# Replacements in an antibody Fv against an anticodon-binding domain protein

The target is an aminoacyl-tRNA synthetase class I anticodon-binding domain-containing protein from an Acidobacteriota bacterium.

Target sequence: MFEKTVDLIRQRFFTLKDFSGQGRAYFSDDFDYDETAVKKNLHKEPRLREFLPALADRLEAVEPWTAEASEAALRAYAEEANVKAGLLINAARTMLTGQYVGPSMFEVFEVMGRDRSVNRLRSGVPWADTA

Starting Fv, numbered sequentially along each chain: VH: DVQLQESGPSLVKPSQTLSLTCSVTGDTSLVLYWSWIRKFPGNRLEYMGYVKRRGKTKYNPSLKSRISITRDTSKNQYYLDLNSVTTEDTATYYCANDHLDYWGQGTLVTVSA VL: DIVLTQSPATLSVTPGNSVSLSCRASQSVYTRLHWYQQKSHESPRLLIKYATKRESGIPSRFRGRGRGTRFRLSINSVETEDFGMYFCQQSSSFPFTFGGGTKLEIK

In silico complex, binder last:
Amino acid sequence: MFEKTVDLIRQRFFTLKDFSGQGRAYFSDDFDYDETAVKKNLHKEPRLREFLPALADRLEAVEPWTAEASEAALRAYAEEANVKAGLLINAARTMLTGQYVGPSMFEVFEVMGRDRSVNRLRSGVPWADTA
Amino acid sequence: DVQLQESGPSLVKPSQTLSLTCSVTGDTSLVLYWSWIRKFPGNRLEYMGYVKRRGKTKYNPSLKSRISITRDTSKNQYYLDLNSVTTEDTATYYCANDHLDYWGQGTLVTVSA
Amino acid sequence: DIVLTQSPATLSVTPGNSVSLSCRASQSVYTRLHWYQQKSHESPRLLIKYATKRESGIPSRFRGRGRGTRFRLSINSVETEDFGMYFCQQSSSFPFTFGGGTKLEIK
């Protein structure tokens, strides 16, 4: 899991500053949320306050915890909620990493683990930091 | 599981600073920030603010000029300072985790001459 | 700030009967509304998170419903240990806020 996490980060980050800043979310629960990411991926769709806890509930039940299984659960919920999967994917990226762009979200779910992913999807921080 | 406990003086004089400590034990690996909440006489609850592990804070605007929340991560302790208190700051003070599913036992602080 | 208005302020009930407590938000909090119980000399206890999800260990007689601005907590067949204060709390916008509470007392 550590090697996979490092490989994923290496695909998206090219400097030590990027690694220590934008990559912090992969190694710590104390990371920053990019203001543009929060605005564009979260606040433009206020219903994400509802969708993200609901997505977390479905992901919490996923077994085994793999990129493929988390993708299936996210896409199933997107269909249930009648929204584009991209909306949820981009929102989850910002919730889990604080960033606007990054690696495949389903690989991110896998390397972060279920408990951390679900906890971050339910977080109040992105909503507190911009209110 | 996480356990929290508040400690500090139970009586503070007006114009002084109210200072409390939250001591945390247990598994904190998923906690994003630590909260302070107070309950006034008459059952009104107020969310005061939070602190993240590396010290970033967010405060209720009603308290912004008077409140400071800090931490010592090596001790798993989180501190509340409330400056220039009045009798209206008499309340039971709680610390809690980020999702407010784990609370300390609470400590009553009376502000009185 | 989002104001949460709870009603009634006091609810008197005979054990075995069912009750419903109301929480209304001054603006939409979507599903980010949570319910707490607080008994005398105890800390608040989370009952329901995200409007409808019971916290682990909470009896099935507690049920949360609602979204947006109108929420209810139902207690089916109230038991003697259920008496105390009930608060709603929103985590949709900062500062997070609590309702004024409903006191559930024995009739």

All structures and outcomes described here are computed predictions, and none has been measured.

## Step 1: light-chain p.Arg32Phe

If p.Arg32Phe is applied to the light chain, binding is predicted to fall sharply. In the starting design, this CDR-L1 arginine lies against target Arg49 and hydrogen-bonds to the backbone of target Arg122 and Ser123. With phenylalanine, no reliable binding arrangement emerges, plausibly because the ring cannot donate those bonds. The starting design remains the incumbent.

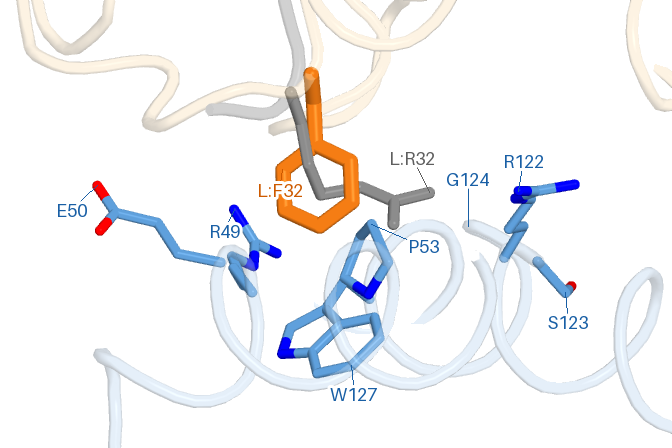
Light-chain p.Arg32Phe, with the old side chain gray, the new one orange and target residues, including Arg49, Arg122 and Ser123, blue. Each close-up shows one of several predicted models, with close polar atoms joined by dashes; the discussion ignores those that don't recur across predictions.

## Step 2: light-chain p.Thr31Arg

It would seem that light-chain p.Thr31Arg leaves predicted affinity far lower. The CDR-L1 threonine rests against target Glu50. Arginine might be expected to pair with that acid, yet the variant cannot be placed on the target with confidence. Its bulk, or repulsion from target Arg49, may be responsible. Threonine stays.

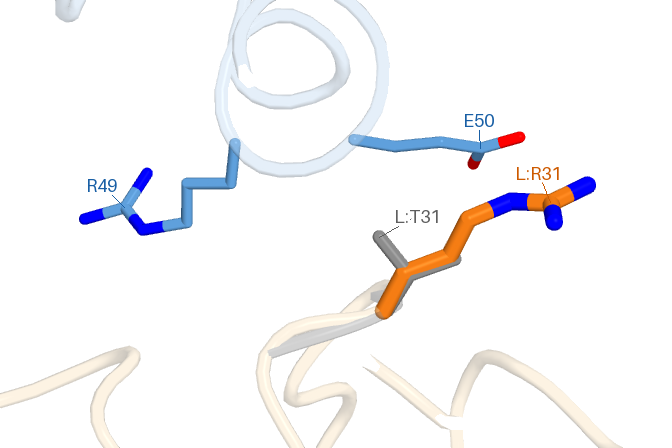
Light-chain p.Thr31Arg, overlaid on the incumbent's pose beside target Arg49 and Glu50.

## Step 3: light-chain p.Ser93Arg

The light-chain p.Ser93Arg variant is expected to bind much less avidly than the incumbent. This CDR-L3 serine only grazes target Arg49, so little direct contact is at stake, but the variant has no dependable pose. A long cationic side chain beside the target's arginine is a plausible cause, and the replacement is discarded.

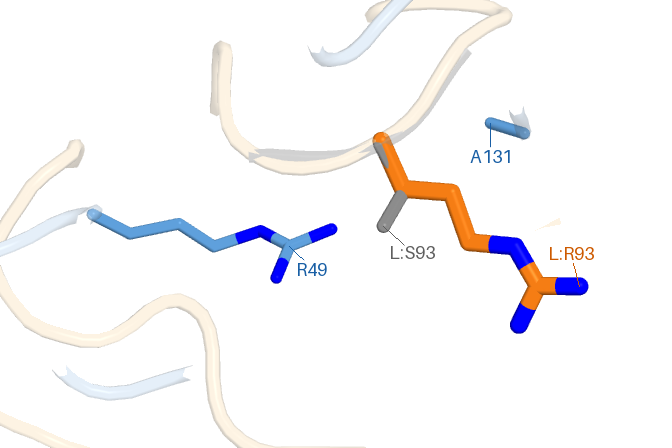
Light-chain p.Ser93Arg, overlaid on the incumbent's pose with target Arg49 and Ala131.

## Step 4: light-chain p.Phe94Met

In modelled binding, light-chain p.Phe94Met greatly underperforms the incumbent. The CDR-L3 phenylalanine sits against target Ala128, whereas the methionine variant's placement is uncertain. Both residues are hydrophobic, which suggests that the ring's rigid, flat shape matters here. Phenylalanine is retained.

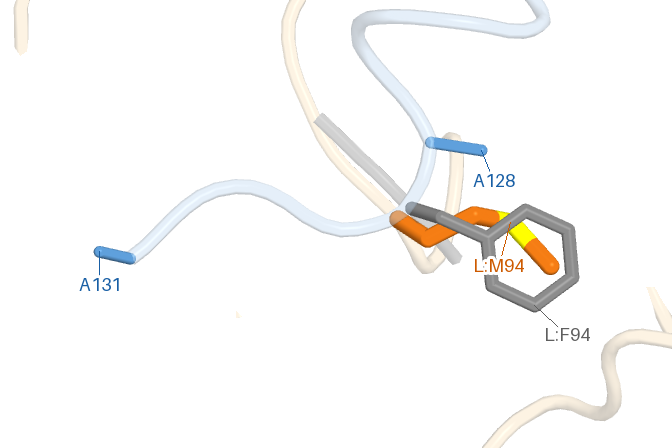
Light-chain p.Phe94Met with target Ala128 and Ala131.

## Step 5: heavy-chain p.Ser29Asn

Seemingly, the heavy-chain p.Ser29Asn variant has higher predicted affinity than the incumbent. Serine in CDR-H1 merely brushes target Asp29 and Arg116, while the longer asparagine hydrogen-bonds to Arg116. Elsewhere, heavy-chain Leu32 gains contact with target Ser123, and heavy-chain Lys52 gains packing and a salt bridge with target Asp30. The benefit may reflect both the amide's reach and these adjustments. This variant becomes the incumbent.

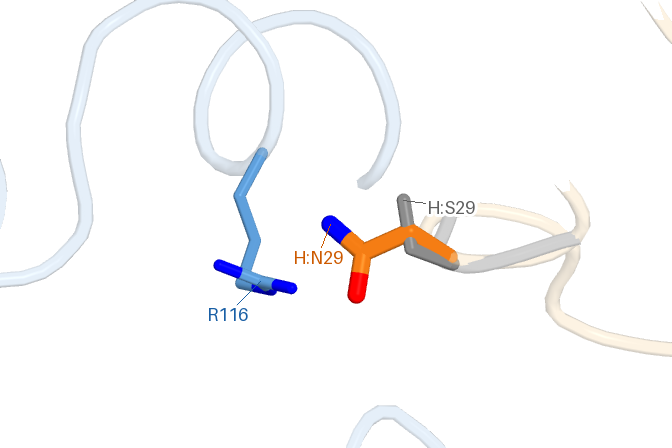
Heavy-chain p.Ser29Asn with target Arg116.

## Step 6: heavy-chain p.Lys52Arg

If p.Lys52Arg is applied to the heavy chain, computed binding rises greatly. In the incumbent, this CDR-H2 lysine packs and forms a salt bridge with target Asp30, and hydrogen-bonds to the backbone of target Phe31. Arginine preserves these interactions and also reaches target Val125.

Its broad guanidinium group may better suit this junction of acidic and nonpolar surface. However, heavy-chain Arg53 loses a backbone hydrogen bond to target Asp30, and heavy-chain Arg54 loses salt bridges to target Asp30 and Asp32, so the contacts do not fully explain so large a gain. The replacement is carried forward.

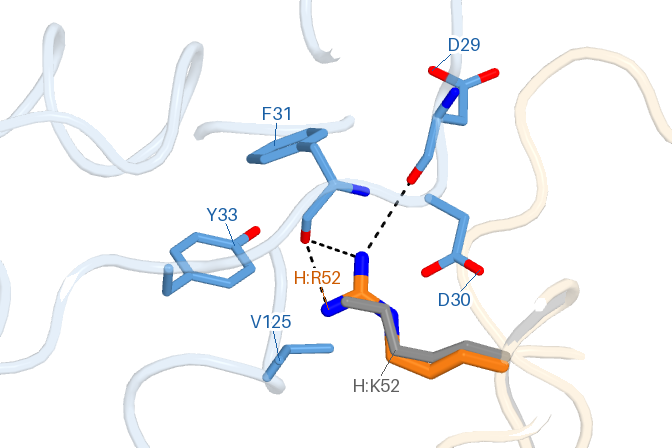
Heavy-chain p.Lys52Arg with target Asp30, Phe31 and Val125.

## Step 7: heavy-chain p.Tyr33Phe

It would seem that heavy-chain p.Tyr33Phe leaves predicted affinity about where it was. Either ring at this CDR-H1 position meets target Val125, so the hydroxyl appears dispensable. Heavy-chain Arg54 regains its salt bridge to target Asp32 and light-chain Arg32 gains contact with target Trp127, without evident benefit. The incumbent keeps tyrosine.

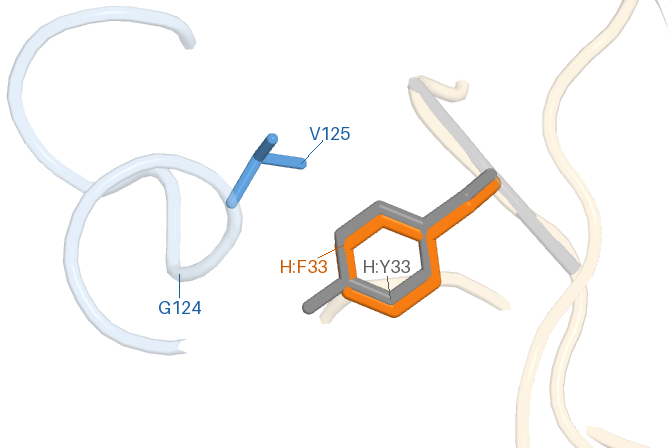
Heavy-chain p.Tyr33Phe with target Gly124 and Val125.

## Step 8: light-chain p.Tyr50Lys

The light-chain p.Tyr50Lys variant is predicted to bind far less avidly than the incumbent. The CDR-L2 tyrosine lies against target Pro53 and Arg122 and hydrogen-bonds to the latter's backbone. Lysine yields no trustworthy pose, perhaps because it removes the aromatic surface while bringing positive charge toward that arginine. It is not adopted.

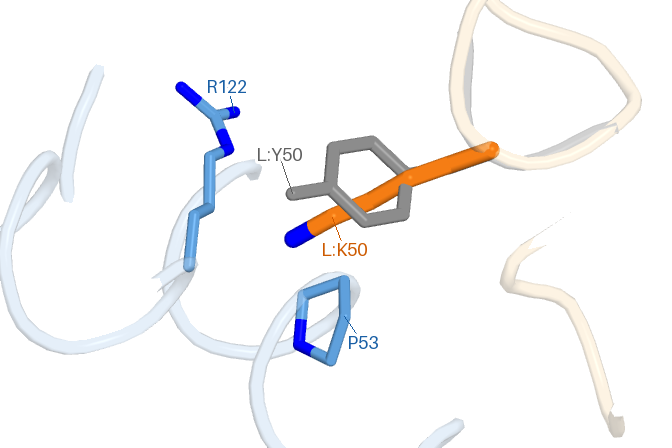
Light-chain p.Tyr50Lys, overlaid on the incumbent's pose beside target Pro53 and Arg122.

## Step 9: heavy-chain p.Leu32Gln

In predicted binding, heavy-chain p.Leu32Gln outperforms the incumbent. Leucine in CDR-H1 touches target Asp29 and Ser123, but its side chain cannot form hydrogen bonds. Glutamine packs against target Asp29 and Val125 and hydrogen-bonds to target Tyr33 and Ser123, suggesting that an amide better matches this partly polar site.

Heavy-chain Leu30 also gains a backbone hydrogen bond to target Asp29 and contact with target Asn119, while heavy-chain Arg53 recovers its backbone bond to target Asp30. The variant becomes the incumbent.

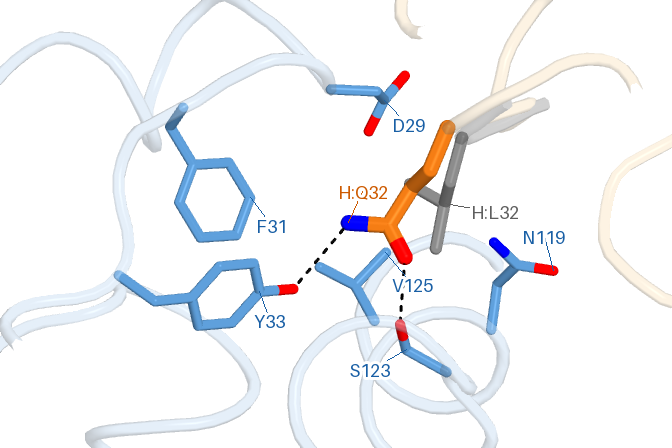
Heavy-chain p.Leu32Gln with target Asp29, Tyr33, Ser123 and Val125.

## Step 10: heavy-chain p.Arg52Ser

Seemingly, the heavy-chain p.Arg52Ser variant's computed affinity is lower than the incumbent's. Serine hydrogen-bonds to target Asp30 but gives up the salt bridge, the packing against target Asp30 and Val125, and the bond to target Phe31. Heavy-chain Arg53 also loses its packing against that aspartate. Since lysine too fares worse than arginine, reach and shape probably matter alongside charge. Arginine stays.

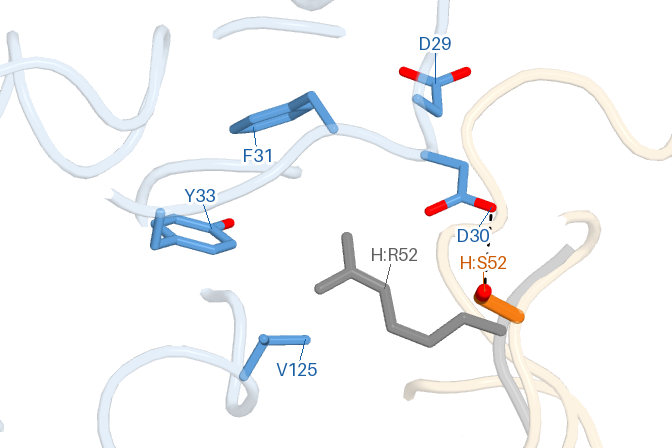
Heavy-chain p.Arg52Ser with target Asp30, Phe31 and Val125.

## Step 11: light-chain p.Ser92Glu

If p.Ser92Glu is applied to the light chain, binding is expected to drop steeply. The CDR-L3 serine hydrogen-bonds to target Arg49 through both backbone and side chain. Despite its complementary charge, glutamate leaves the complex without a convincing arrangement, possibly because it is too long for this close fit. The incumbent stands.

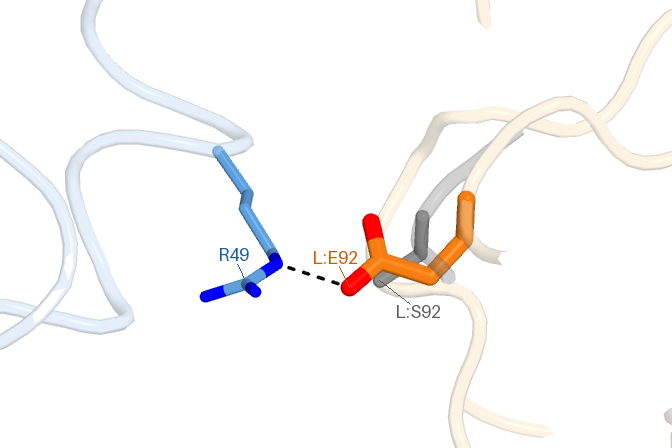
Light-chain p.Ser92Glu with target Arg49.

## Step 12: light-chain p.Phe96Ala

It would seem that light-chain p.Phe96Ala leaves modelled affinity roughly unchanged. In the incumbent, this CDR-L3 ring only skims target Gly124 and Ala128, which may explain why alanine, with no persistent target contact, is tolerated. Heavy-chain Lys58 gains packing against target Ala128 as heavy-chain Tyr50 loses it. Contacts of heavy-chain Arg52 with target Val125 and light-chain Arg32 with target Trp127 also lapse. The replacement is not kept.

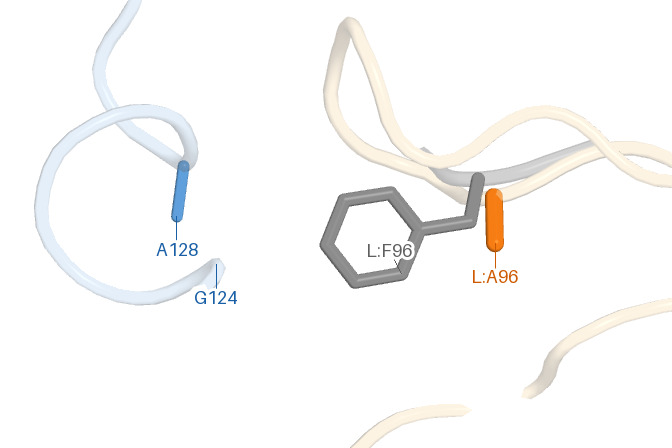
Light-chain p.Phe96Ala with target Gly124 and Ala128.

## Step 13: light-chain p.Tyr30Leu

The light-chain p.Tyr30Leu variant is predicted to bind much less avidly than the incumbent. The CDR-L1 tyrosine spans target Pro46, Arg47 and Arg49, whereas leucine meets target Arg49 and Glu50. Light-chain Arg32 loses its bond to the target Ser123 backbone and its contact with target Trp127, and light-chain Ser92 loses its side-chain bond to target Arg49. The ring thus appears to support neighbouring interactions, and it is retained.

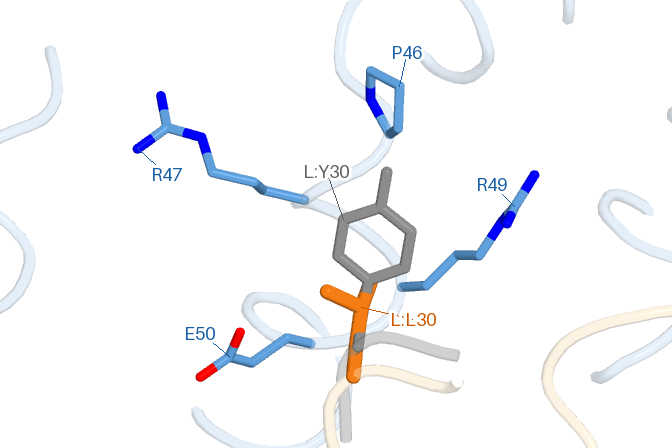
Light-chain p.Tyr30Leu with target Pro46, Arg47, Arg49 and Glu50.

## Step 14: heavy-chain p.His99Gln

The predicted binding of heavy-chain p.His99Gln roughly parallels that of the incumbent. The CDR-H3 histidine hydrogen-bonds to target Asn119 and rests against target Arg122; glutamine only brushes these and target Ser123. Heavy-chain Leu30 and Arg52 also lose packing against target Asn119 and Val125, respectively. The contacts do not explain why these losses cost so little. Histidine stays.

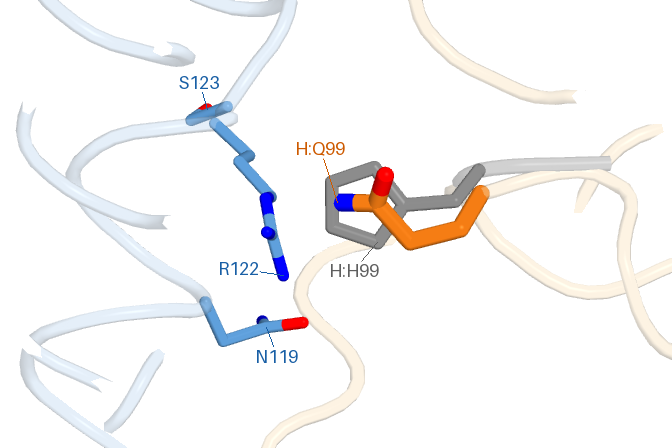
Heavy-chain p.His99Gln with target Asn119, Arg122 and Ser123.

## The design carrying heavy-chain p.Ser29Asn, p.Leu32Gln and p.Lys52Arg

The best design overall combines these replacements with the original light chain and is predicted to bind far better than the starting Fv.

Final sequence: VH: DVQLQESGPSLVKPSQTLSLTCSVTGDTNLVQYWSWIRKFPGNRLEYMGYVRRRGKTKYNPSLKSRISITRDTSKNQYYLDLNSVTTEDTATYYCANDHLDYWGQGTLVTVSA VL: DIVLTQSPATLSVTPGNSVSLSCRASQSVYTRLHWYQQKSHESPRLLIKYATKRESGIPSRFRGRGRGTRFRLSINSVETEDFGMYFCQQSSSFPFTFGGGTKLEIK

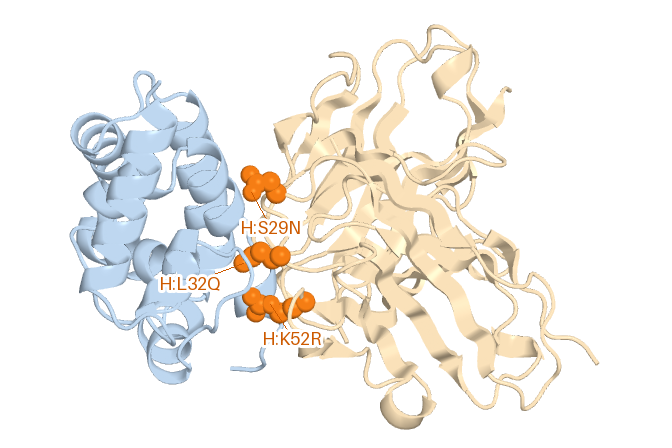
The final complex, with the target pale blue, the binder pale orange and the side chains that differ from the start as orange spheres.

On the heavy chain, the predictions favor polar side chains with sufficient reach: asparagine at 29 for target Arg116, glutamine at 32 for target Tyr33 and Ser123, and arginine at 52, over lysine or serine, for the surface around target Asp30. Heavy-chain 33 tolerates phenylalanine, heavy-chain 99 glutamine and light-chain 96 alanine.

Elsewhere on the light chain, they favor keeping aromatic rings at 30, 50 and 94, arginine at 32 to bond with the target backbone, and small hydroxyl-bearing residues at 31, 92 and 93. They disfavor the nonaromatic replacements tried for those rings, and long charged side chains at the small positions near target Arg49 and Glu50, even where the charges look complementary.